Editing a minibinder against a DOMON-like domain-containing protein

The target is a DOMON-like domain-containing protein from unclassified Gammaproteobacteria.

Target sequence: MQIASLQPHPDTPCSAVKAIQVLLRFRPDGALLLDYRIEGDMVALRIPDPVPPARVDGLWQHTCLEAFVMAGEGPGYREFNLSPSGAWQAYDFRGYRDGGEPAAIALSPSLCGRSPQACSLAVALSPLPPGPVLRLGLSAVIEETNGRLSYWALRHPSGRPDFHYTGAFALTLEQLA

Starting binder sequence: GEEEVVYSEEIQEMMDDFADMFQDYVEEHGPDGIDEEDPEYQKLFKIYRYLQERGGDDFEDFLRRFRRRRRRRRRRR

Predicted complex (target, then binder):
Amino acid sequence: MQIASLQPHPDTPCSAVKAIQVLLRFRPDGALLLDYRIEGDMVALRIPDPVPPARVDGLWQHTCLEAFVMAGEGPGYREFNLSPSGAWQAYDFRGYRDGGEPAAIALSPSLCGRSPQACSLAVALSPLPPGPVLRLGLSAVIEETNGRLSYWALRHPSGRPDFHYTGAFALTLEQLA
Amino acid sequence: GEEEVVYSEEIQEMMDDFADMFQDYVEEHGPDGIDEEDPEYQKLFKIYRYLQERGGDDFEDFLRRFRRRRRRRRRRR
Repeated sequence: MQIASLQPHPDTPCSAVKAIQVLLRFRPDGALLLDYRIEGDMVALRIPDPVPPARVDGLWQHTCLEAFVMAGEGPGYREFNLSPSGAWQAYDFRGYRDGGEPAAIALSPSLCGRSPQACSLAVALSPLPPGPVLRLGLSAVIEETNGRLSYWALRHPSGRPDFHYTGAFALTLEQLA
Repeated sequence: GEEEVVYSEEIQEMMDDFADMFQDYVEEHGPDGIDEEDPEYQKLFKIYRYLQERGGDDFEDFLRRFRRRRRRRRRRR
């Protein structure tokens, strides 16, 4: 079990957000549990209202929490998009932005409450690719009430926000069956 | 008003796991043997702070109930 902190891209600062943290843990059945917490001034942010859980494309156009899971050195990976509304999507890629077909999985994100100071969301990611090592990217798109977007990630290795770049998959996780 | 803190199944599992990890750490090192610079202790403390912020008083009540339950399941030392 560990905590990761996301950093805003230097070109897209957002003073309304104090921190974005993710608590990570493997479940005994092999699923990866993630709990995201956005801390800050929620009134200054555009956080989508709760909806019945459903697959929705284009969630990244608004406030959206994200995970990228790659086996070993790839080149394939799966992108997860998790809206604070409970809407979600997952896409399979054969390599850097190559593919993007909906993944044949089901998710049940849990909305974990909102306050003026925080917004949280939890999910179990399953199935994961087999193998001893996973590379994980974690990121978020934050929309302010004026429509401005900021891009948050574990690492920003390029000069532009680019969550799909494998240099942004900054966590290495051991899968111990 | 403020929304009630709601525990998901996922966060409940994380709280349970943390409580086991923390109790095992304390039993192995004892309260007088805890080194704040120990990397394992620092990891546990970061997780504790995260869960404290998520659960507040409910998390502290959970830890108190967990210690009672753990003590009843384990023999006294």

Every structure and binding outcome here comes from a model, and none has been measured.

With the starting binder as the baseline, what do E2K, E10Q and Y50F do?

Prediction: Predicted binding is weaker. Binder F50 keeps the ring contacts but, lacking a hydroxyl, loses the hydrogen bonds to target D35. Binder Q10 lets go of target S110, A122 and V123, while position 2 makes no lasting contact either way. The lost hydrogen bonds may contribute.

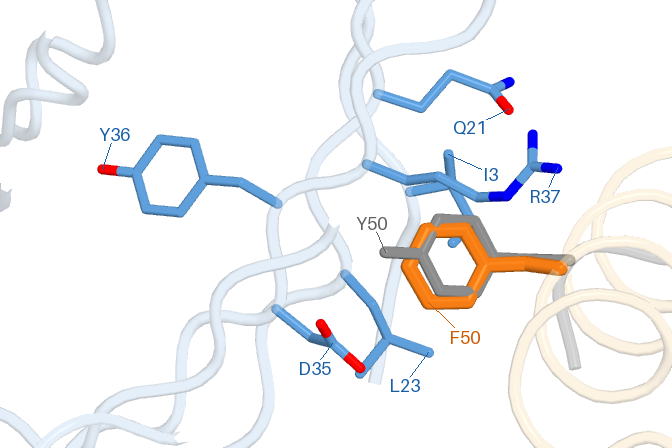
Y50F beside target L23, D35 and R37, with the old side chain gray, the new one orange and target residues blue. Dashes in these pictures mark polar contacts in a single prediction; the text follows the consensus of the predictions, so the two can differ.

How does a candidate with E10D and E53I compare?

Prediction: Predicted affinity decreases. The binder's shorter D10 pairs with target R27 but no longer reaches S110, A122 or V123, and binder E13 loses its own R27 salt bridge. Binder I53 touches target R37 without the former charge pairing.

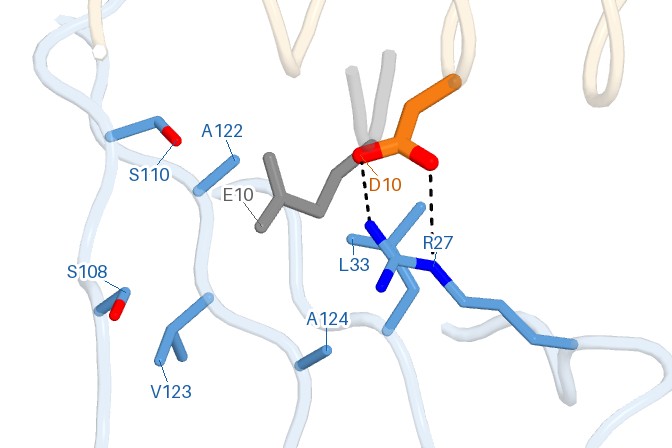
E10D near target R27, L33 and S110.

What follows from E13D, M21R and R54W?

Prediction: Predicted binding is much weaker, and the model cannot place the binder reliably. In the baseline, these positions meet target R27, M1 and D35, respectively. Tryptophan cannot reproduce binder R54's salt bridge to D35, one possible cause.

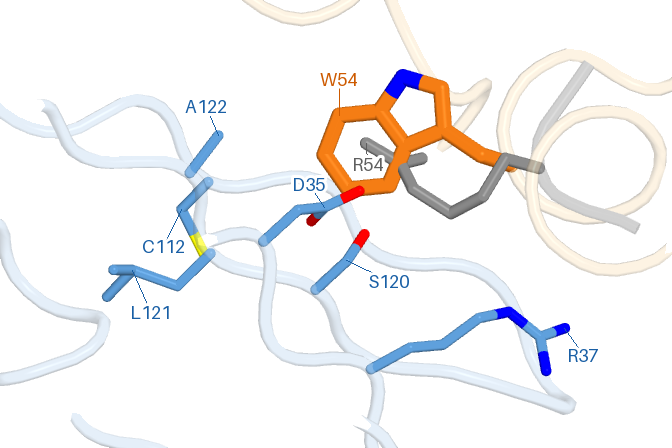
R54W near target D35, R37 and S120.

What if E10P accompanies E13D?

Prediction: The pair is predicted to diminish binding. Binder P10 retains only target A122, and binder D13 seems too short to hold the salt bridge to target R27. The first helix probably loses some grip.

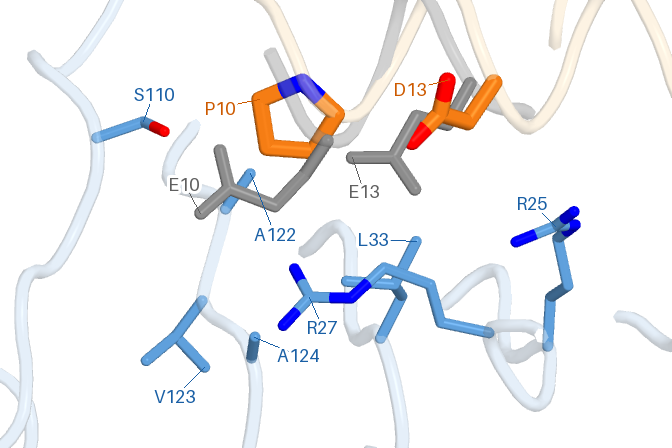
E10P and E13D near target R27, L33 and A122.

How do E10R and R54N fare?

Prediction: Predicted affinity decreases sharply. Binder N54 hydrogen-bonds to target R37 but gives up the salt bridge to D35. Binder R10 pairs with that aspartate instead, which brings it near the like charge of target R25. Binder E13 also loses target R27, so the charge pairings look poorly rearranged.

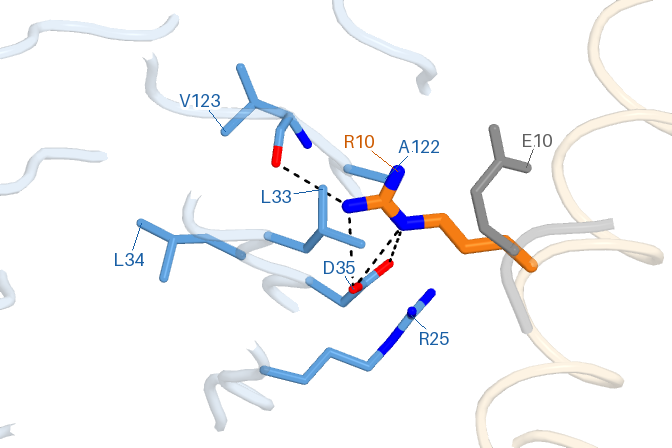
E10R in an overlay of both binders, near target R25, D35 and A122.

What happens with E10D, I11Q and D17N?

Prediction: Predicted binding is far weaker, with no dependable bound arrangement. The edits shorten the binder's partner for target S110, put a polar group where I11 meets target D35, and remove the charge facing target R25. Their separate effects are unknown.

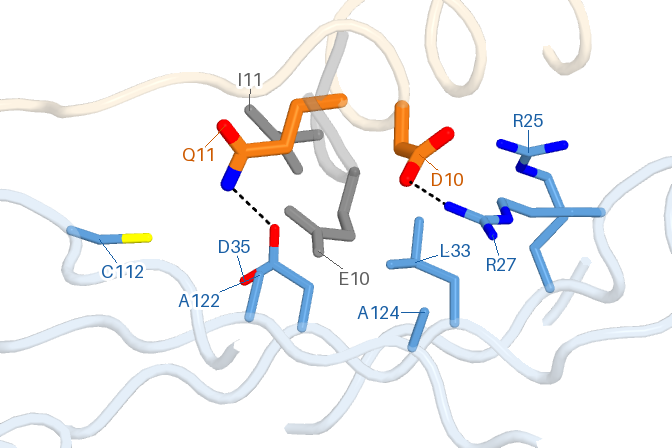
E10D and I11Q near target L33, D35 and A122.

What is the effect of E13Y, K46E and E53R?

Prediction: Predicted affinity increases, and this candidate becomes the baseline. Binder Y13 trades a salt bridge for contact with target R27, P28 and L33, a surface that plausibly suits a broad ring. Binder R53 pairs with target E39, where E53 faced a like charge, and binder E46 settles against target I3. Binder R54 also gains a hydrogen bond to target S120. Any of the edits could be responsible.

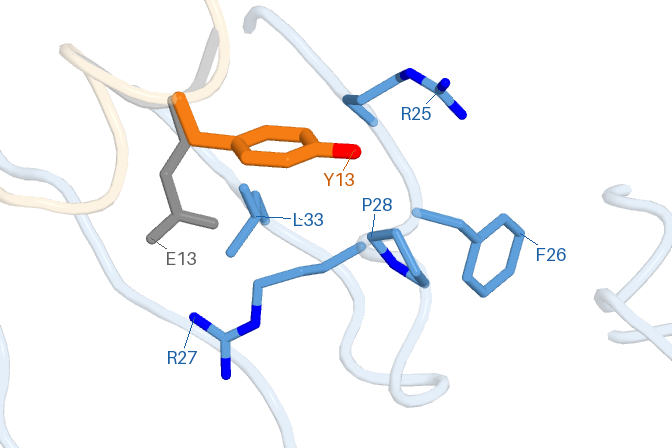
E13Y beside target R27, P28 and L33.

On this baseline, what do I11L and G55V do?

Prediction: They are predicted to boost binding, and both are carried forward. The contacts offer little explanation: binder L11 only grazes target D35 and V55 has no lasting partner, although binder R54 regains contact with target R37.

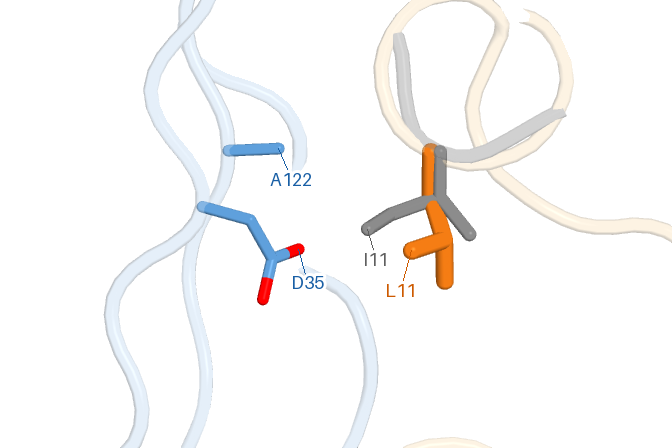
I11L near target D35 and A122.

How does the candidate bearing Y13D and Y50F perform?

Prediction: Predicted binding is much weaker. Binder D13 hardly reaches the target surface that the ring covered, and binder F50 again lacks the hydrogen bonds to target D35. Both helices give something up, which may explain the size of the drop.

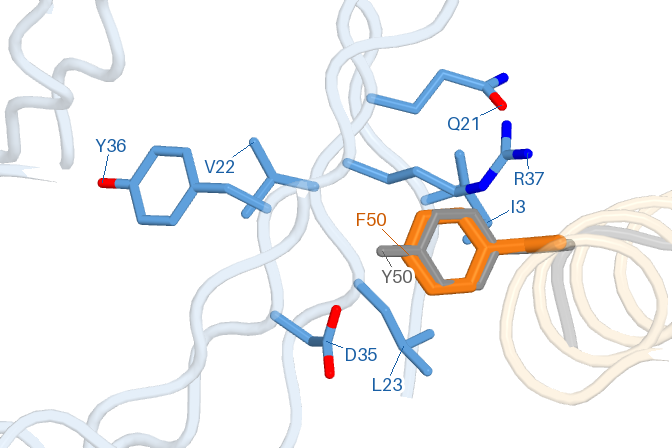
Y50F among target I3, L23, D35 and R37.

What comes of S8V with D17N?

Prediction: Predicted affinity is essentially unchanged, so the baseline stays. Binder V8 rests against target S110 and C112, while binder N17 replaces the salt bridge to target R25 with a hydrogen bond. That charge seems dispensable, unless the valine offsets its loss.

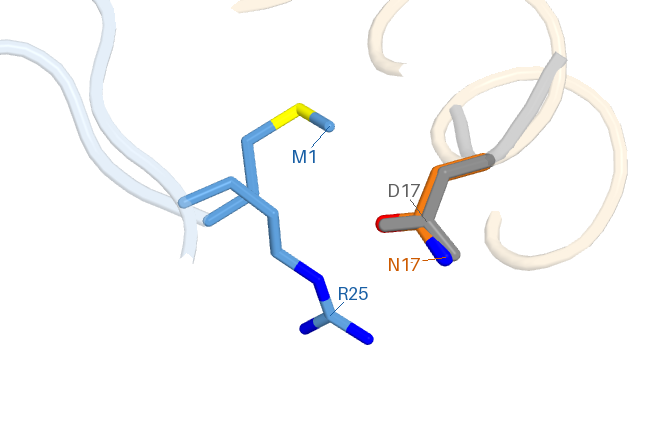
D17N beside target M1 and R25.

What about Y13N and R54E?

Prediction: Predicted affinity falls steeply, and no trustworthy complex emerges. Binder position 13 loses its ring, and position 54 would now present a negative charge to target D35. Repulsion in place of a salt bridge is a plausible contributor.

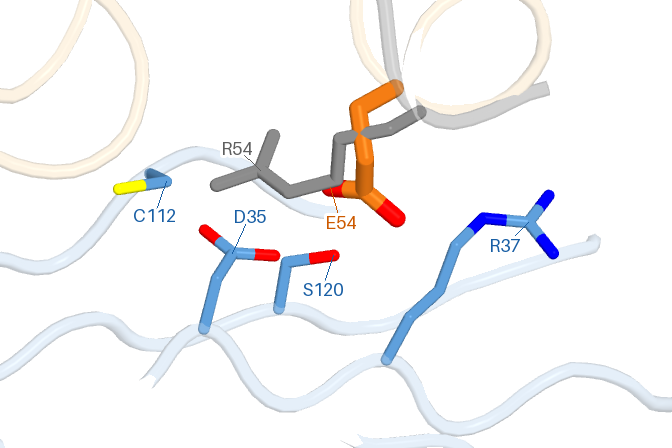
R54E overlaid on the baseline pose, near target D35, R37 and S120.

How do E10L and R53K affect the binder?

Prediction: Predicted binding holds about level, and neither edit is kept. Binder L10 loses the hydrogen bond to target S110 but still lies along A122, V123 and A124, suggesting that nonpolar contact can serve here. Binder K53 pairs with target E39, which R53 only brushes in this baseline.

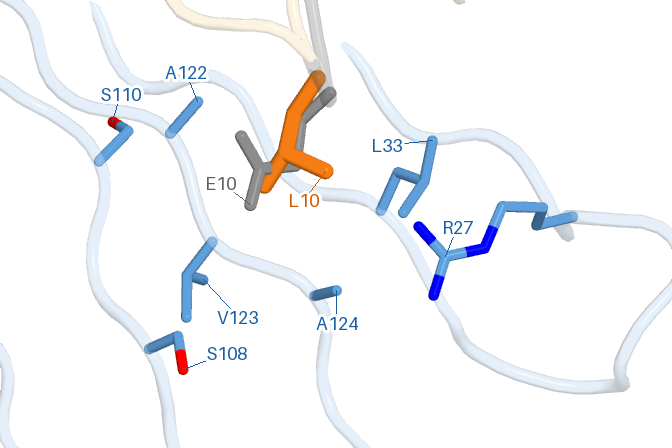
E10L near target S110, A122, V123 and A124.

What results from M14P, K43R and R53M?

Prediction: This combination is predicted to diminish binding. Binder P14 keeps target L23 and L33 but loses M1, R25 and D35. Proline may also distort the helix, since binder Y13 slips off target R27 and L33. Binder R43 preserves the hydrogen bond to target M1's backbone, and M53 touches target R37.

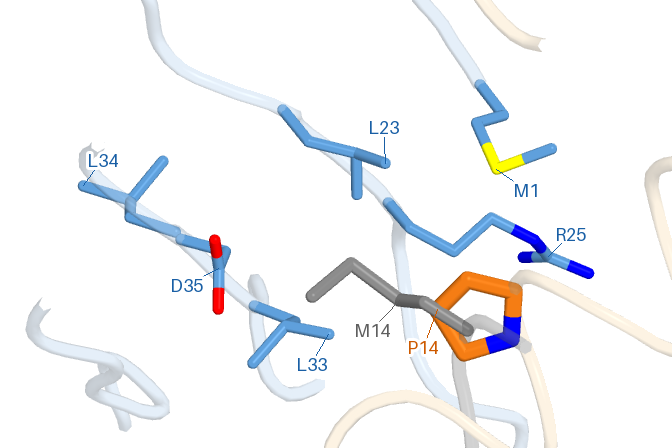
M14P near target L23, R25 and L33.

Where do F18E and I47R leave the design?

Prediction: Predicted binding is far weaker. Binder E18 largely withdraws from target M1. Binder R47 keeps the isoleucine's contacts with target M1, I3 and L23 and adds a hydrogen bond to M1's backbone, but charges probably suit this nonpolar patch poorly.

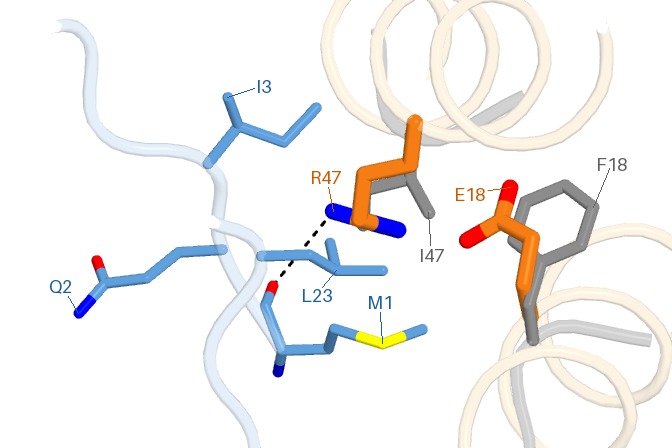
I47R and F18E near target M1, I3 and L23.

What do Y13D, M21L and Y50R produce?

Prediction: Predicted affinity decreases greatly, and the binder's placement becomes uncertain. Both tyrosine rings are gone, and an arginine at binder position 50 would sit near target R37's like charge. These changes seem likelier causes than the conservative M21L beside target M1.

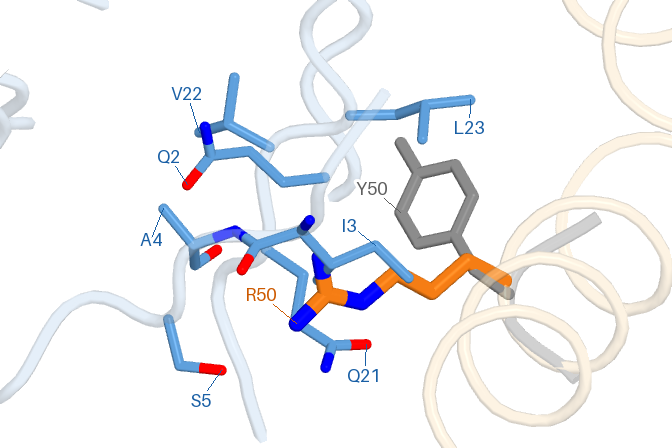
Y50R overlaid on the baseline pose, near target I3, Q21 and L23.

How does a candidate with E10P, M14L and D17G rank?

Prediction: Predicted binding is about the same, and the baseline stands. Binder P10 touches target L33, A122 and V123, binder L14 keeps only target L23, and G17 loses the salt bridge to target R25. A new pairing of binder E9 with target R27 may compensate. Proline at position 10, near the helix's start, seems tolerable in this setting.

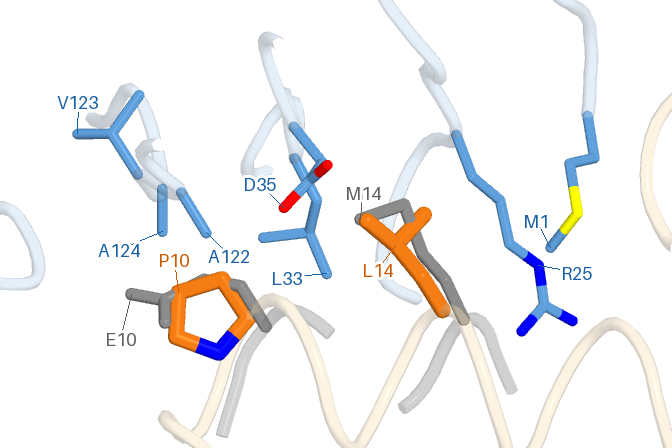
M14L and E10P near target R25, L33 and A122.

What do Y13N, D17M and L51W do together?

Prediction: They are predicted to diminish binding severely. Binder N13 scarcely meets target R27 and L33, and binder M17 touches target R25 without a salt bridge. Binder W51 gains no partner beyond target L23. Since other candidates tolerate losing D17, the missing ring or the bulky tryptophan is more suspect.

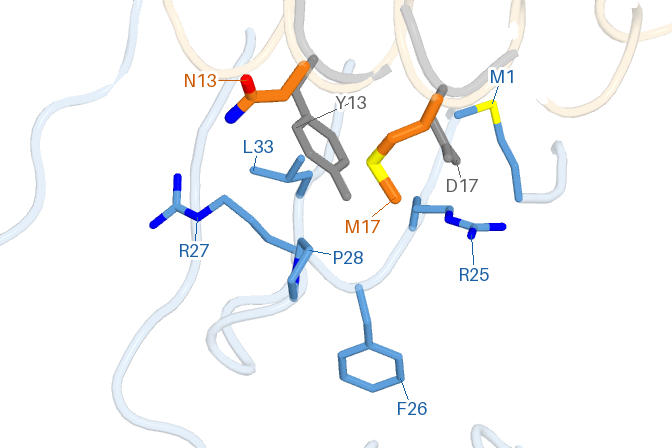
D17M and Y13N near target R25, R27 and L33.

What is the outcome of M14I and E46K?

Prediction: Predicted affinity barely moves, so the baseline remains. Binder I14 keeps target M1, L23 and L33, and binder K46 touches target I3 as glutamate does. The charge at position 46 appears to matter little.

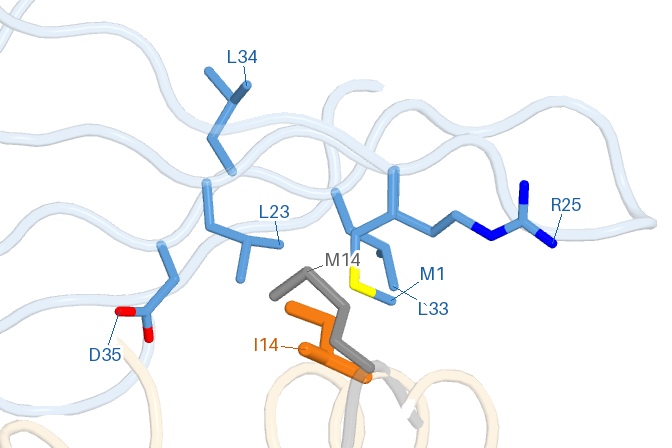
M14I near target M1, L23 and L33.

The best design overall carries I11L, E13Y, K46E, E53R and G55V. Its predicted binding is much stronger than the starting binder's, and its interface is modelled with confidence.

Final binder sequence: GEEEVVYSEELQYMMDDFADMFQDYVEEHGPDGIDEEDPEYQKLFEIYRYLQRRVGDDFEDFLRRFRRRRRRRRRRR

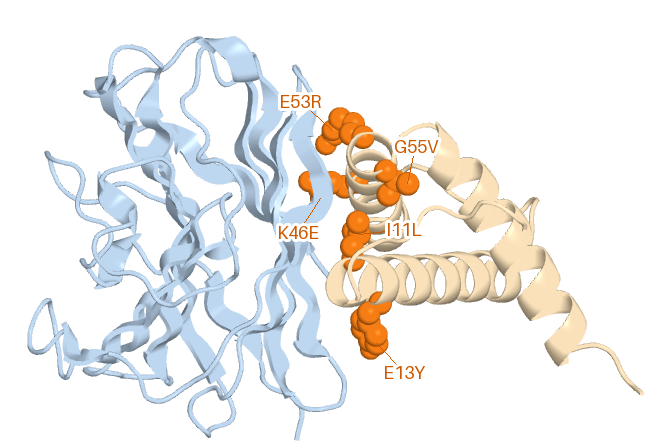
The final complex, with the target pale blue, the binder pale orange and side chains that differ from the start as orange spheres.

What does this target want from a binder? Because edits always come in groups, the preferences at single positions are inferences. The predictions favor two helices lying across the target's strands, with binder Y50 hydrogen-bonding to target D35 and binder R54 forming a salt bridge to it. They also favor a ring at binder position 13 against target R27, P28 and L33, and nonpolar side chains at binder positions 14, 18, 21, 47 and 51 around target M1, I3 and L23.

Binder position 10 appears to need contact with the target strand around A122 and V123 more than a charge. Positions 17 and 46 seem flexible, and either arginine or lysine suits position 53 near target E39. The predictions disfavor replacing binder Y50 or R54, small polar residues at 13, proline at 14, and added charges against the target's nonpolar patch.